# Side-chain replacements in a minibinder against HigA-1

The target was HigA-1, an antitoxin from *Corynebacterium*. Its binding site comprised helical segments and adjoining loops, where hydrophobic side chains lay beside several glutamates.

Target sequence: MSNSLTTTDTNNHADTEITPAPHPGEILALEFLEPMNLTQYRLAQDIGVAESQISKLIHGKISLTAPLAVRLAAYFGNSAEFWSGIQQSYDLFHARLTIDVSNIPTRKIA

Starting sequence of the 76-residue minibinder: MKEKDREKRRRRKRVWRFLLRFLKRRVRRRPGDGFVKVVFEEILEILEKLVDSDESEEEAEIIWAIINYLIKIIAR

Structure prediction before any mutation:
Amino acid sequence: MSNSLTTTDTNNHADTEITPAPHPGEILALEFLEPMNLTQYRLAQDIGVAESQISKLIHGKISLTAPLAVRLAAYFGNSAEFWSGIQQSYDLFHARLTIDVSNIPTRKIA
Amino acid sequence: MKEKDREKRRRRKRVWRFLLRFLKRRVRRRPGDGFVKVVFEEILEILEKLVDSDESEEEAEIIWAIINYLIKIIAR
Repeated sequence: MSNSLTTTDTNNHADTEITPAPHPGEILALEFLEPMNLTQYRLAQDIGVAESQISKLIHGKISLTAPLAVRLAAYFGNSAEFWSGIQQSYDLFHARLTIDVSNIPTRKIA
Repeated sequence: MKEKDREKRRRRKRVWRFLLRFLKRRVRRRPGDGFVKVVFEEILEILEKLVDSDESEEEAEIIWAIINYLIKIIAR
């Protein structure tokens, strides 16, 4: 098997500022709910979604969708692009950990 | 418990480092003149040093307030 141990360390050494991308639910809980003393129930009620959706998001069981990003942005006074960007960072970080691309050629462009 | 408190601080710092890196990317993408970009980049670099050296809950509350404010004005 060709990918046993030989390819993983070079990229880590080149990027010393890499911070693991947390799930958006962790950012919602630690950066917004906890410091503001805001419950999952109150958030769900105020933005018009089911409390179970907020709970699943906080526990990392579902992705942060664009509709939810729009609602959270309106509520917290930031942008949907902030929330969706966090989800994108999470998805790409974990995809790079799990997807083996060593056999995928790079197509040359003139 | 002391270990759980240290673990909470490590999680918070990890989230903050990610958010500061995320905001730096957004600053670099902003349209317009470089003066505002230079100011925001310098502020974000100072915050990174403070996060790395943060030792107290009072400092943590200040860092949180600044990051939350920057999210609203940079990531808009």

All structures and binding effects described here were predicted by computation, and none was measured. Each mutant was built from and compared with the reference, meaning the best design up to that point.

## Helices 1 and 3 and the adjoining loop

The first replacement, I67H, altered a binder isoleucine in helix 3 that only grazed target E31. After this change, the binder was predicted to bind more loosely. H67 formed a hydrogen bond to E31, but binder W64 lost its hydrogen bonds and packing with that glutamate, suggesting that the new contact displaced more valuable ones.

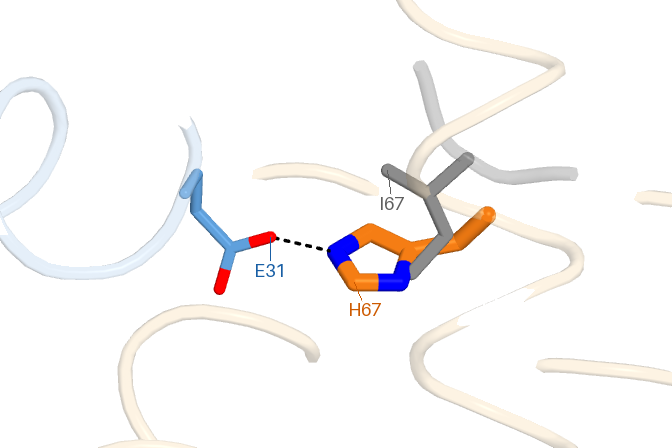
I67H beside target E31, with the old side chain in gray, the new one in orange and target residues in blue. Here and below, any dashes link polar atoms that lie close in one sampled model; the text goes by what most predictions agree on, which may be fewer bonds.

The next mutant combined F18W and W64A. Binder F18, in helix 1, had rested against target A21, P22, I27, I86 and S89, while W64 had engaged target E31, P35 and M36. Predicted recognition of the target was poorer than in the reference. W18 kept all its partners except I27, whereas A64 made no lasting contact. Losing the large ring at position 64 was a plausible cause, although this pair did not separate the two effects.

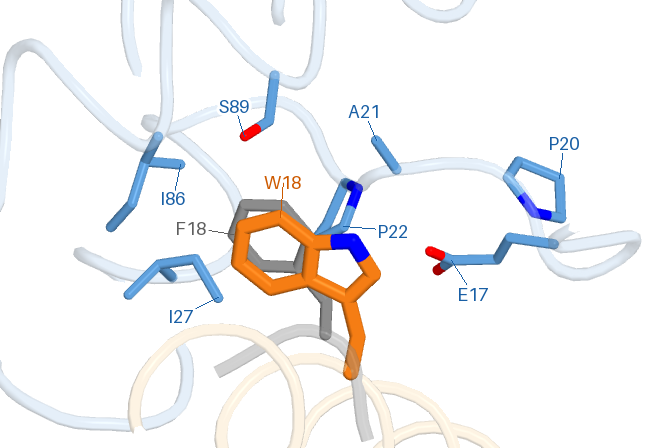
F18W among target A21, P22, I27, I86 and S89.

R26V and A75S replaced a helix 1 arginine, hydrogen-bonded to the backbone of target E81, and a loop alanine that contacted target S79 and F82. In silico, the pair lowered affinity. S75 added a backbone hydrogen bond with S79, but V26 had no stable partner and binder W64 left target M36. The losses may have outweighed the gain.

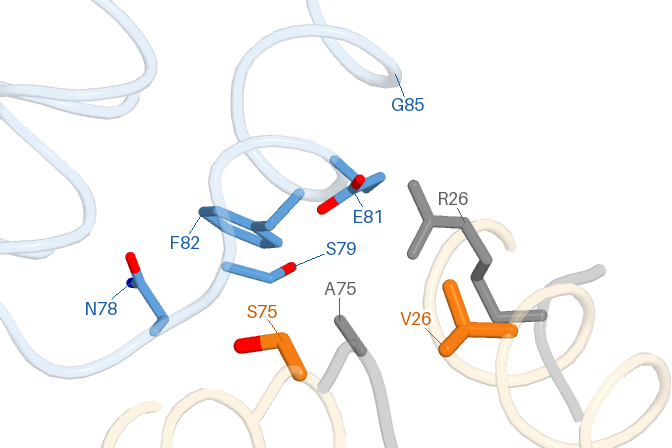
A75S and R26V near target S79, E81 and F82.

K72R exchanged one basic residue for another in helix 3, where the lysine had brushed target F76 and G77. The result was a mutant expected to bind less well. Arginine made the same marginal contacts, so these offered no explanation.

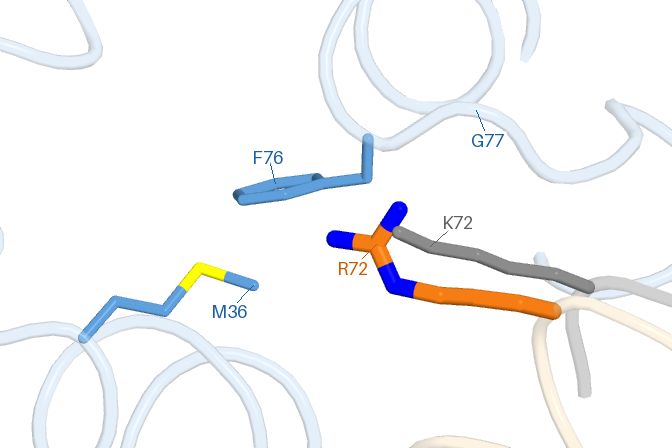
K72R beside target F76 and G77.

F18L placed leucine where the binder's phenylalanine had spanned target A21, P22, I27, I86 and S89. When it was introduced into the reference, predicted binding declined sharply. The complex could not be modelled reliably. Leucine is hydrophobic but smaller and not flat, so this patch probably needed the breadth of an aromatic ring.

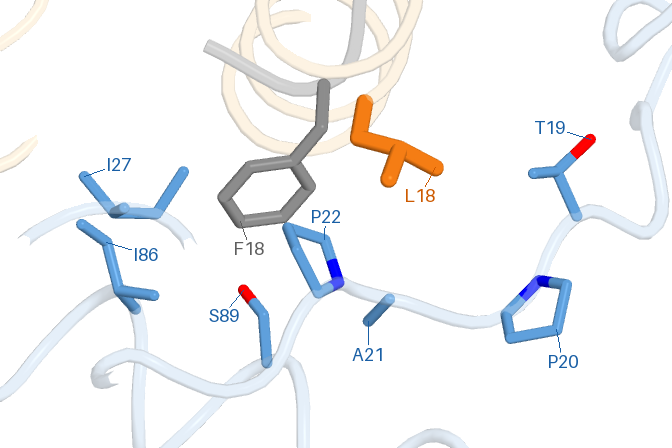
F18L with target A21, P22, I27, I86 and S89.

## The glutamate-bearing target helix and its neighbours

R11Y replaced a helix 1 arginine that formed a salt bridge with target E26 and lay against L30. After the replacement, binding was predicted to be weaker. Tyrosine retained the L30 contact and hydrogen-bonded to E26, but could not pair with its charge, which likely mattered. Binder V15, L19 and W64 also lost contacts with target E26 or E31, although W64 reached F32.

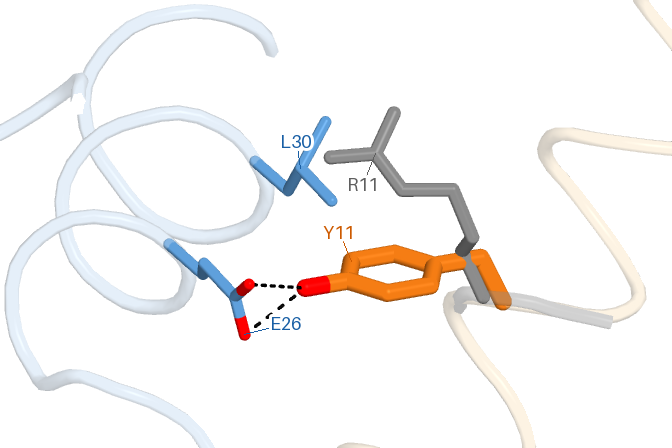
R11Y beside target E26 and L30.

W16K and W64Y changed two binder tryptophans, in helices 1 and 3, that both hydrogen-bonded to target E31. In this mutant, computed recognition fell below that of the reference. K16 formed a salt bridge with E31, and binder R12 another with target E34. Y64 still lay against E31 and P35 but lacked the hydrogen bonds and the M36 contact. The added charge pairs apparently did not make up for the tryptophans.

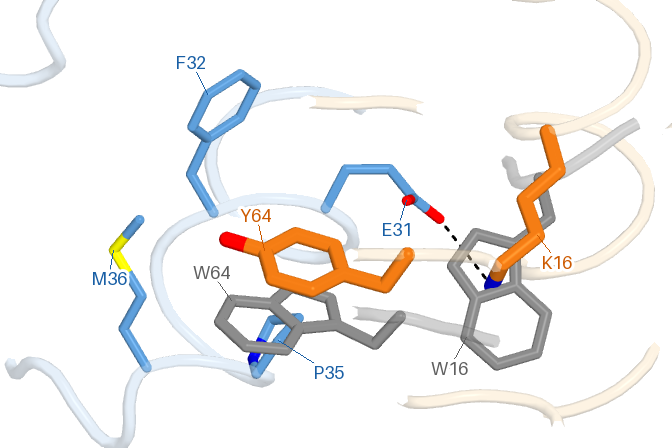
W64Y and W16K with target E31, F32, P35 and M36.

L19F enlarged a helix 1 leucine lying against target I27, E31 and F82, while R76K changed the binder's terminal residue, which skimmed target S79. In silico, affinity dropped greatly, and no dependable bound arrangement emerged. Crowding by the new ring seemed a reasonable explanation, but a contribution from R76K could not be excluded.

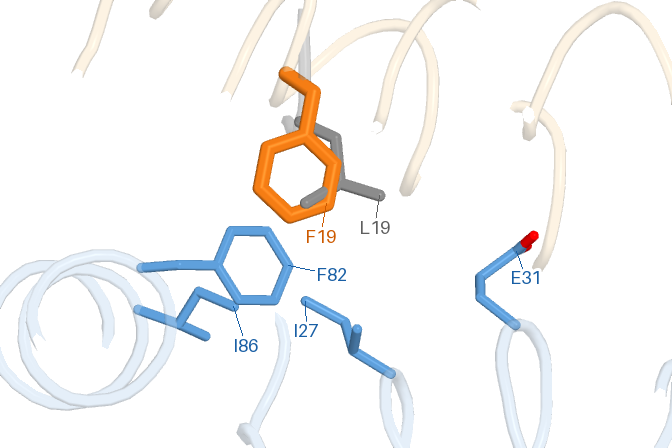
L19F among target I27, E31, F82 and I86.

V15Y was paired with W64A. Binder V15, in helix 1, had sat against target P22 and E26, and W64 against E31, P35 and M36. The prediction for this mutant was much worse binding, with its placement on the target uncertain. Tyrosine may have been too bulky for the valine's space, compounding the removal of the tryptophan.

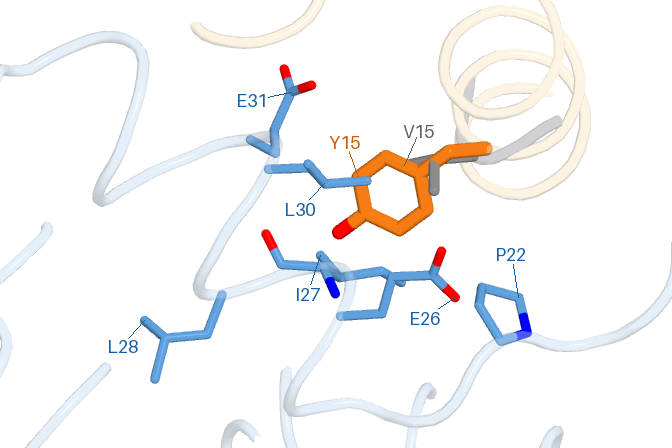
V15Y laid onto the earlier design's pose, near target P22, E26, I27, L30 and E31.

## Around target F82 and the helix 1 contacts

A75F changed the binder loop alanine that touched target F82 and hydrogen-bonded through its backbone to S79. When it was introduced into the reference, still the starting design, predicted binding improved. F75 lay against both E81 and F82, and this wider coverage probably outweighed the lost S79 bond. Contacts also shifted elsewhere: binder R12 and W16 gained interactions with target E31, while L19 and W64 gave some up. A75F was carried forward in the new reference.

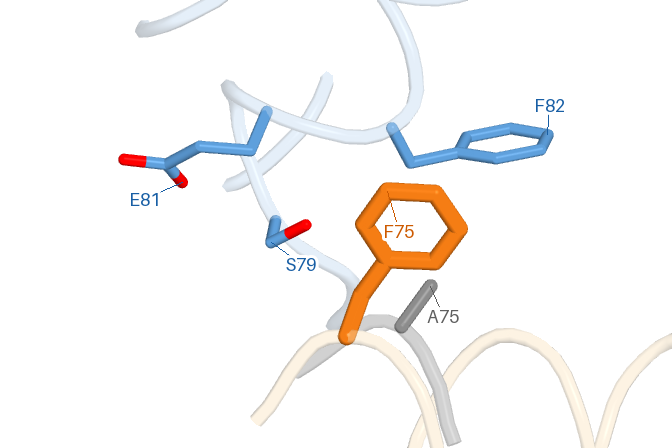
A75F beside target S79, E81 and F82.

F18W was then made alone, at the helix 1 ring contacting target A21, P22, I27, I86 and S89. After this replacement, the binder was expected to bind about as before. Tryptophan kept the same partners, suggesting that the patch accepted a larger aromatic group without rewarding it. This also pointed to W64A as the liability in their earlier pairing, though the background differed. F18 was retained.

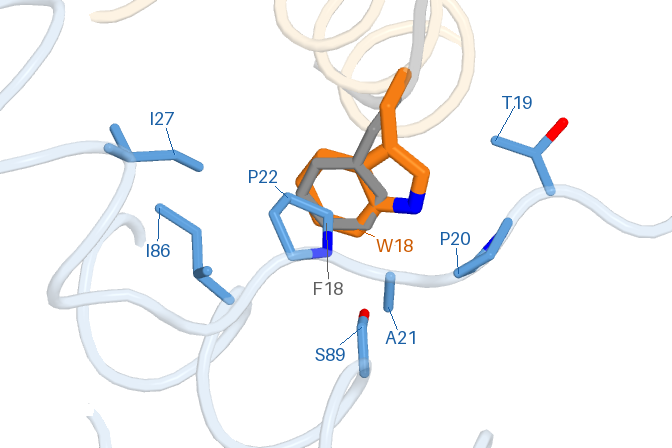
F18W with target A21, P22, I27, I86 and S89.

R14E reversed the charge of a helix 1 residue that had no persistent contact with the target. Predicted recognition was about equal to that of the reference. The glutamate likewise found no partner, consistent with a position outside the working interface, and it was not kept.

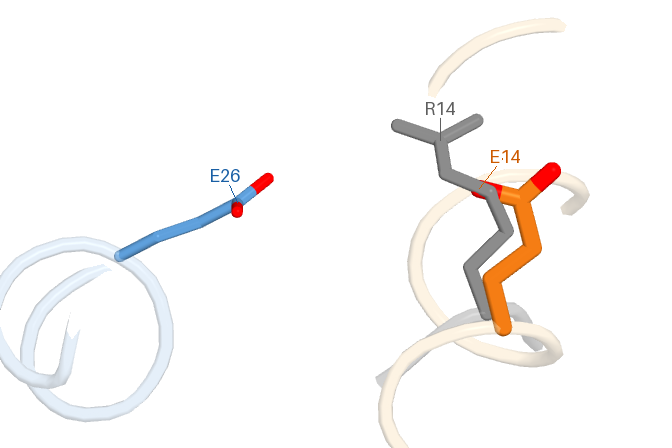
R14E shown with target E26.

V15A and I71L altered binder residues in helices 1 and 3 that, in this reference, touched target I27 and F82, respectively. In silico, the pair lowered affinity substantially. A15 scarcely reached I27 and E31, while L71 remained on F82. Binder F18 lost target I27 and K72 lost N78, although L19 gained I27. Looser packing around I27 may have contributed, but neither replacement was tested alone.

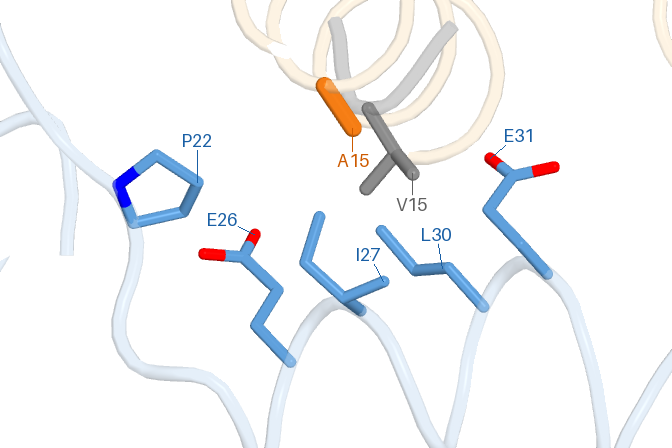
V15A near target P22, E26, I27 and E31.

## Target F32 and the loop around T19

R11Y recurred alongside N68P. Binder R11 had engaged target E26 and L30, and N68, in helix 3, had lightly touched target F32. This combination was predicted to bind far less well. Y11 kept only a hydrogen bond to E26, P68 grazed E31, and the salt bridge from binder R12 moved from target E31 to E34. Proline may have distorted helix 3, adding to the cost already seen for R11Y.

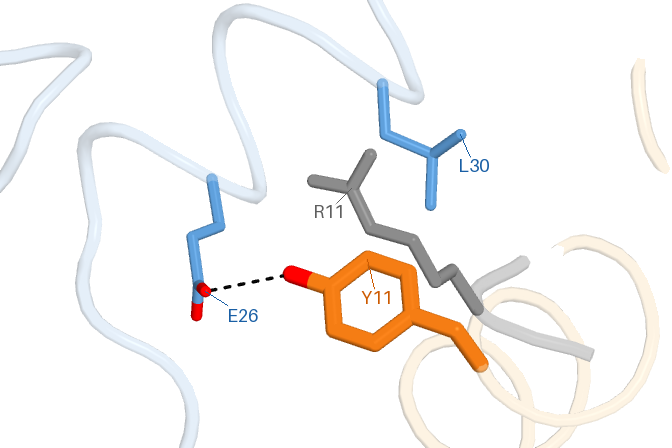
R11Y with target E26 and L30.

R30S and N68I replaced a binder loop arginine with no stable target contact and the asparagine at the edge of target F32. When both entered the reference, modelled binding improved. S30 remained unengaged, whereas I68 settled against F32 and binder W64 shifted from F32 to target P35 and M36. A nonpolar partner for the F32 ring was the likeliest benefit, although its effect was not isolated from that of R30S. Both replacements were carried forward with A75F.

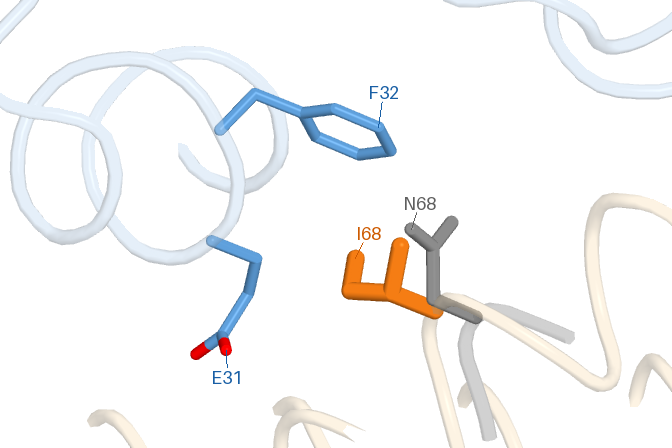
N68I beside target E31 and F32.

F18W was next combined with I71T. Binder F18 still occupied its patch between target A21 and I86, and I71 lay against target N78 and F82. Predicted recognition was poorer than in the updated reference. W18 preserved the ring's contacts, but T71 lost N78, and binder F75 lost a backbone hydrogen bond with target S79. Since F18W alone had been neutral in the previous reference, the smaller, more polar threonine was the more probable cause.

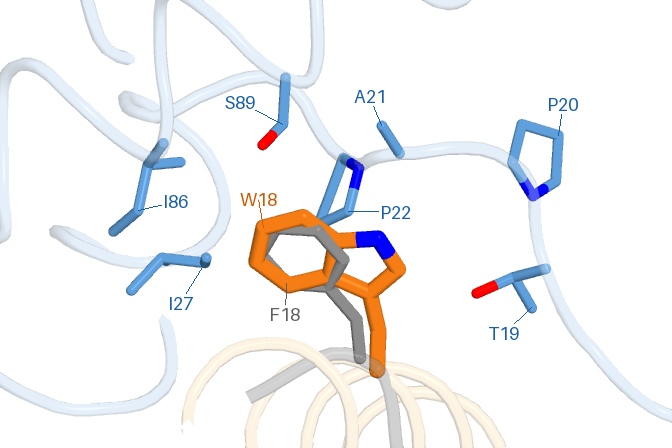
F18W amid target A21, P22, I27, I86 and S89.

R21L and I68E changed a helix 1 arginine that hydrogen-bonded to and rested on target T19, and the isoleucine against target F32. In silico, affinity fell steeply. L21 hardly reached T19, E68 held no contact, and binder W64 returned from target P35 and M36 to F32. Removing a hydrogen-bond donor and placing a charge beside an aromatic ring on an acidic helix could both have contributed.

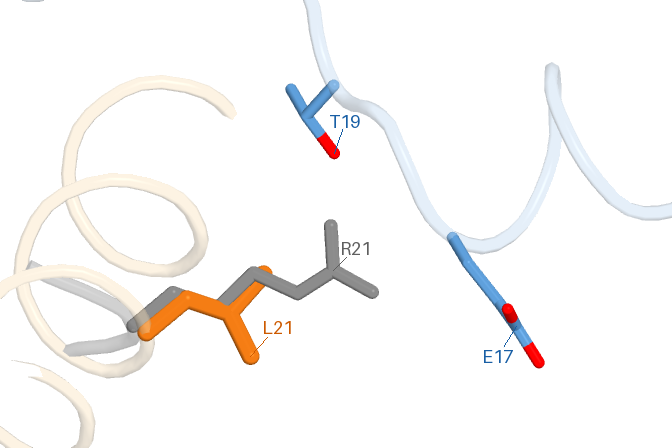
R21L near target E17 and T19.

## The interface as a whole

The best design carried R30S, N68I and A75F. It was predicted to bind far better than the starting design, and its interface was modelled with confidence.

Final sequence: MKEKDREKRRRRKRVWRFLLRFLKRRVRRSPGDGFVKVVFEEILEILEKLVDSDESEEEAEIIWAIIIYLIKIIFR

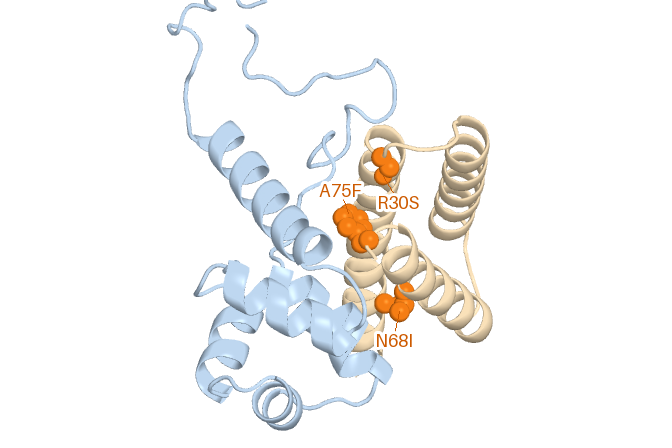
The final complex, with the target in pale blue, the binder in pale orange and side chains differing from the start as orange spheres.

The predictions favored a hydrophobic face on binder helix 1, with an aromatic residue, phenylalanine or tryptophan, at position 18 against target A21, P22, I27 and I86. Binder V15, L19 and F22 completed this face, although F22 was never varied. They also favored nonpolar coverage from helix 3 and the following loop: W64 on target E31, P35 and M36, I68 on F32, I71 on N78 and F82, and F75 on E81 and F82. Around this core, binder K8, R11 and R12 paired with target E34, E26 and E31, while W16 and R21 hydrogen-bonded to E31 and T19.

Single replacements argued against leucine at binder position 18, tyrosine at 11, histidine at 67 and arginine at 72. Paired replacements argued, less directly, against resizing V15 or L19, shrinking W64, making position 71 polar, removing R21, or placing proline or glutamate at 68. Overall, the predictions favored extending hydrophobic contact toward target F32 and F82 while preserving the binder's existing aromatic contacts and salt bridges.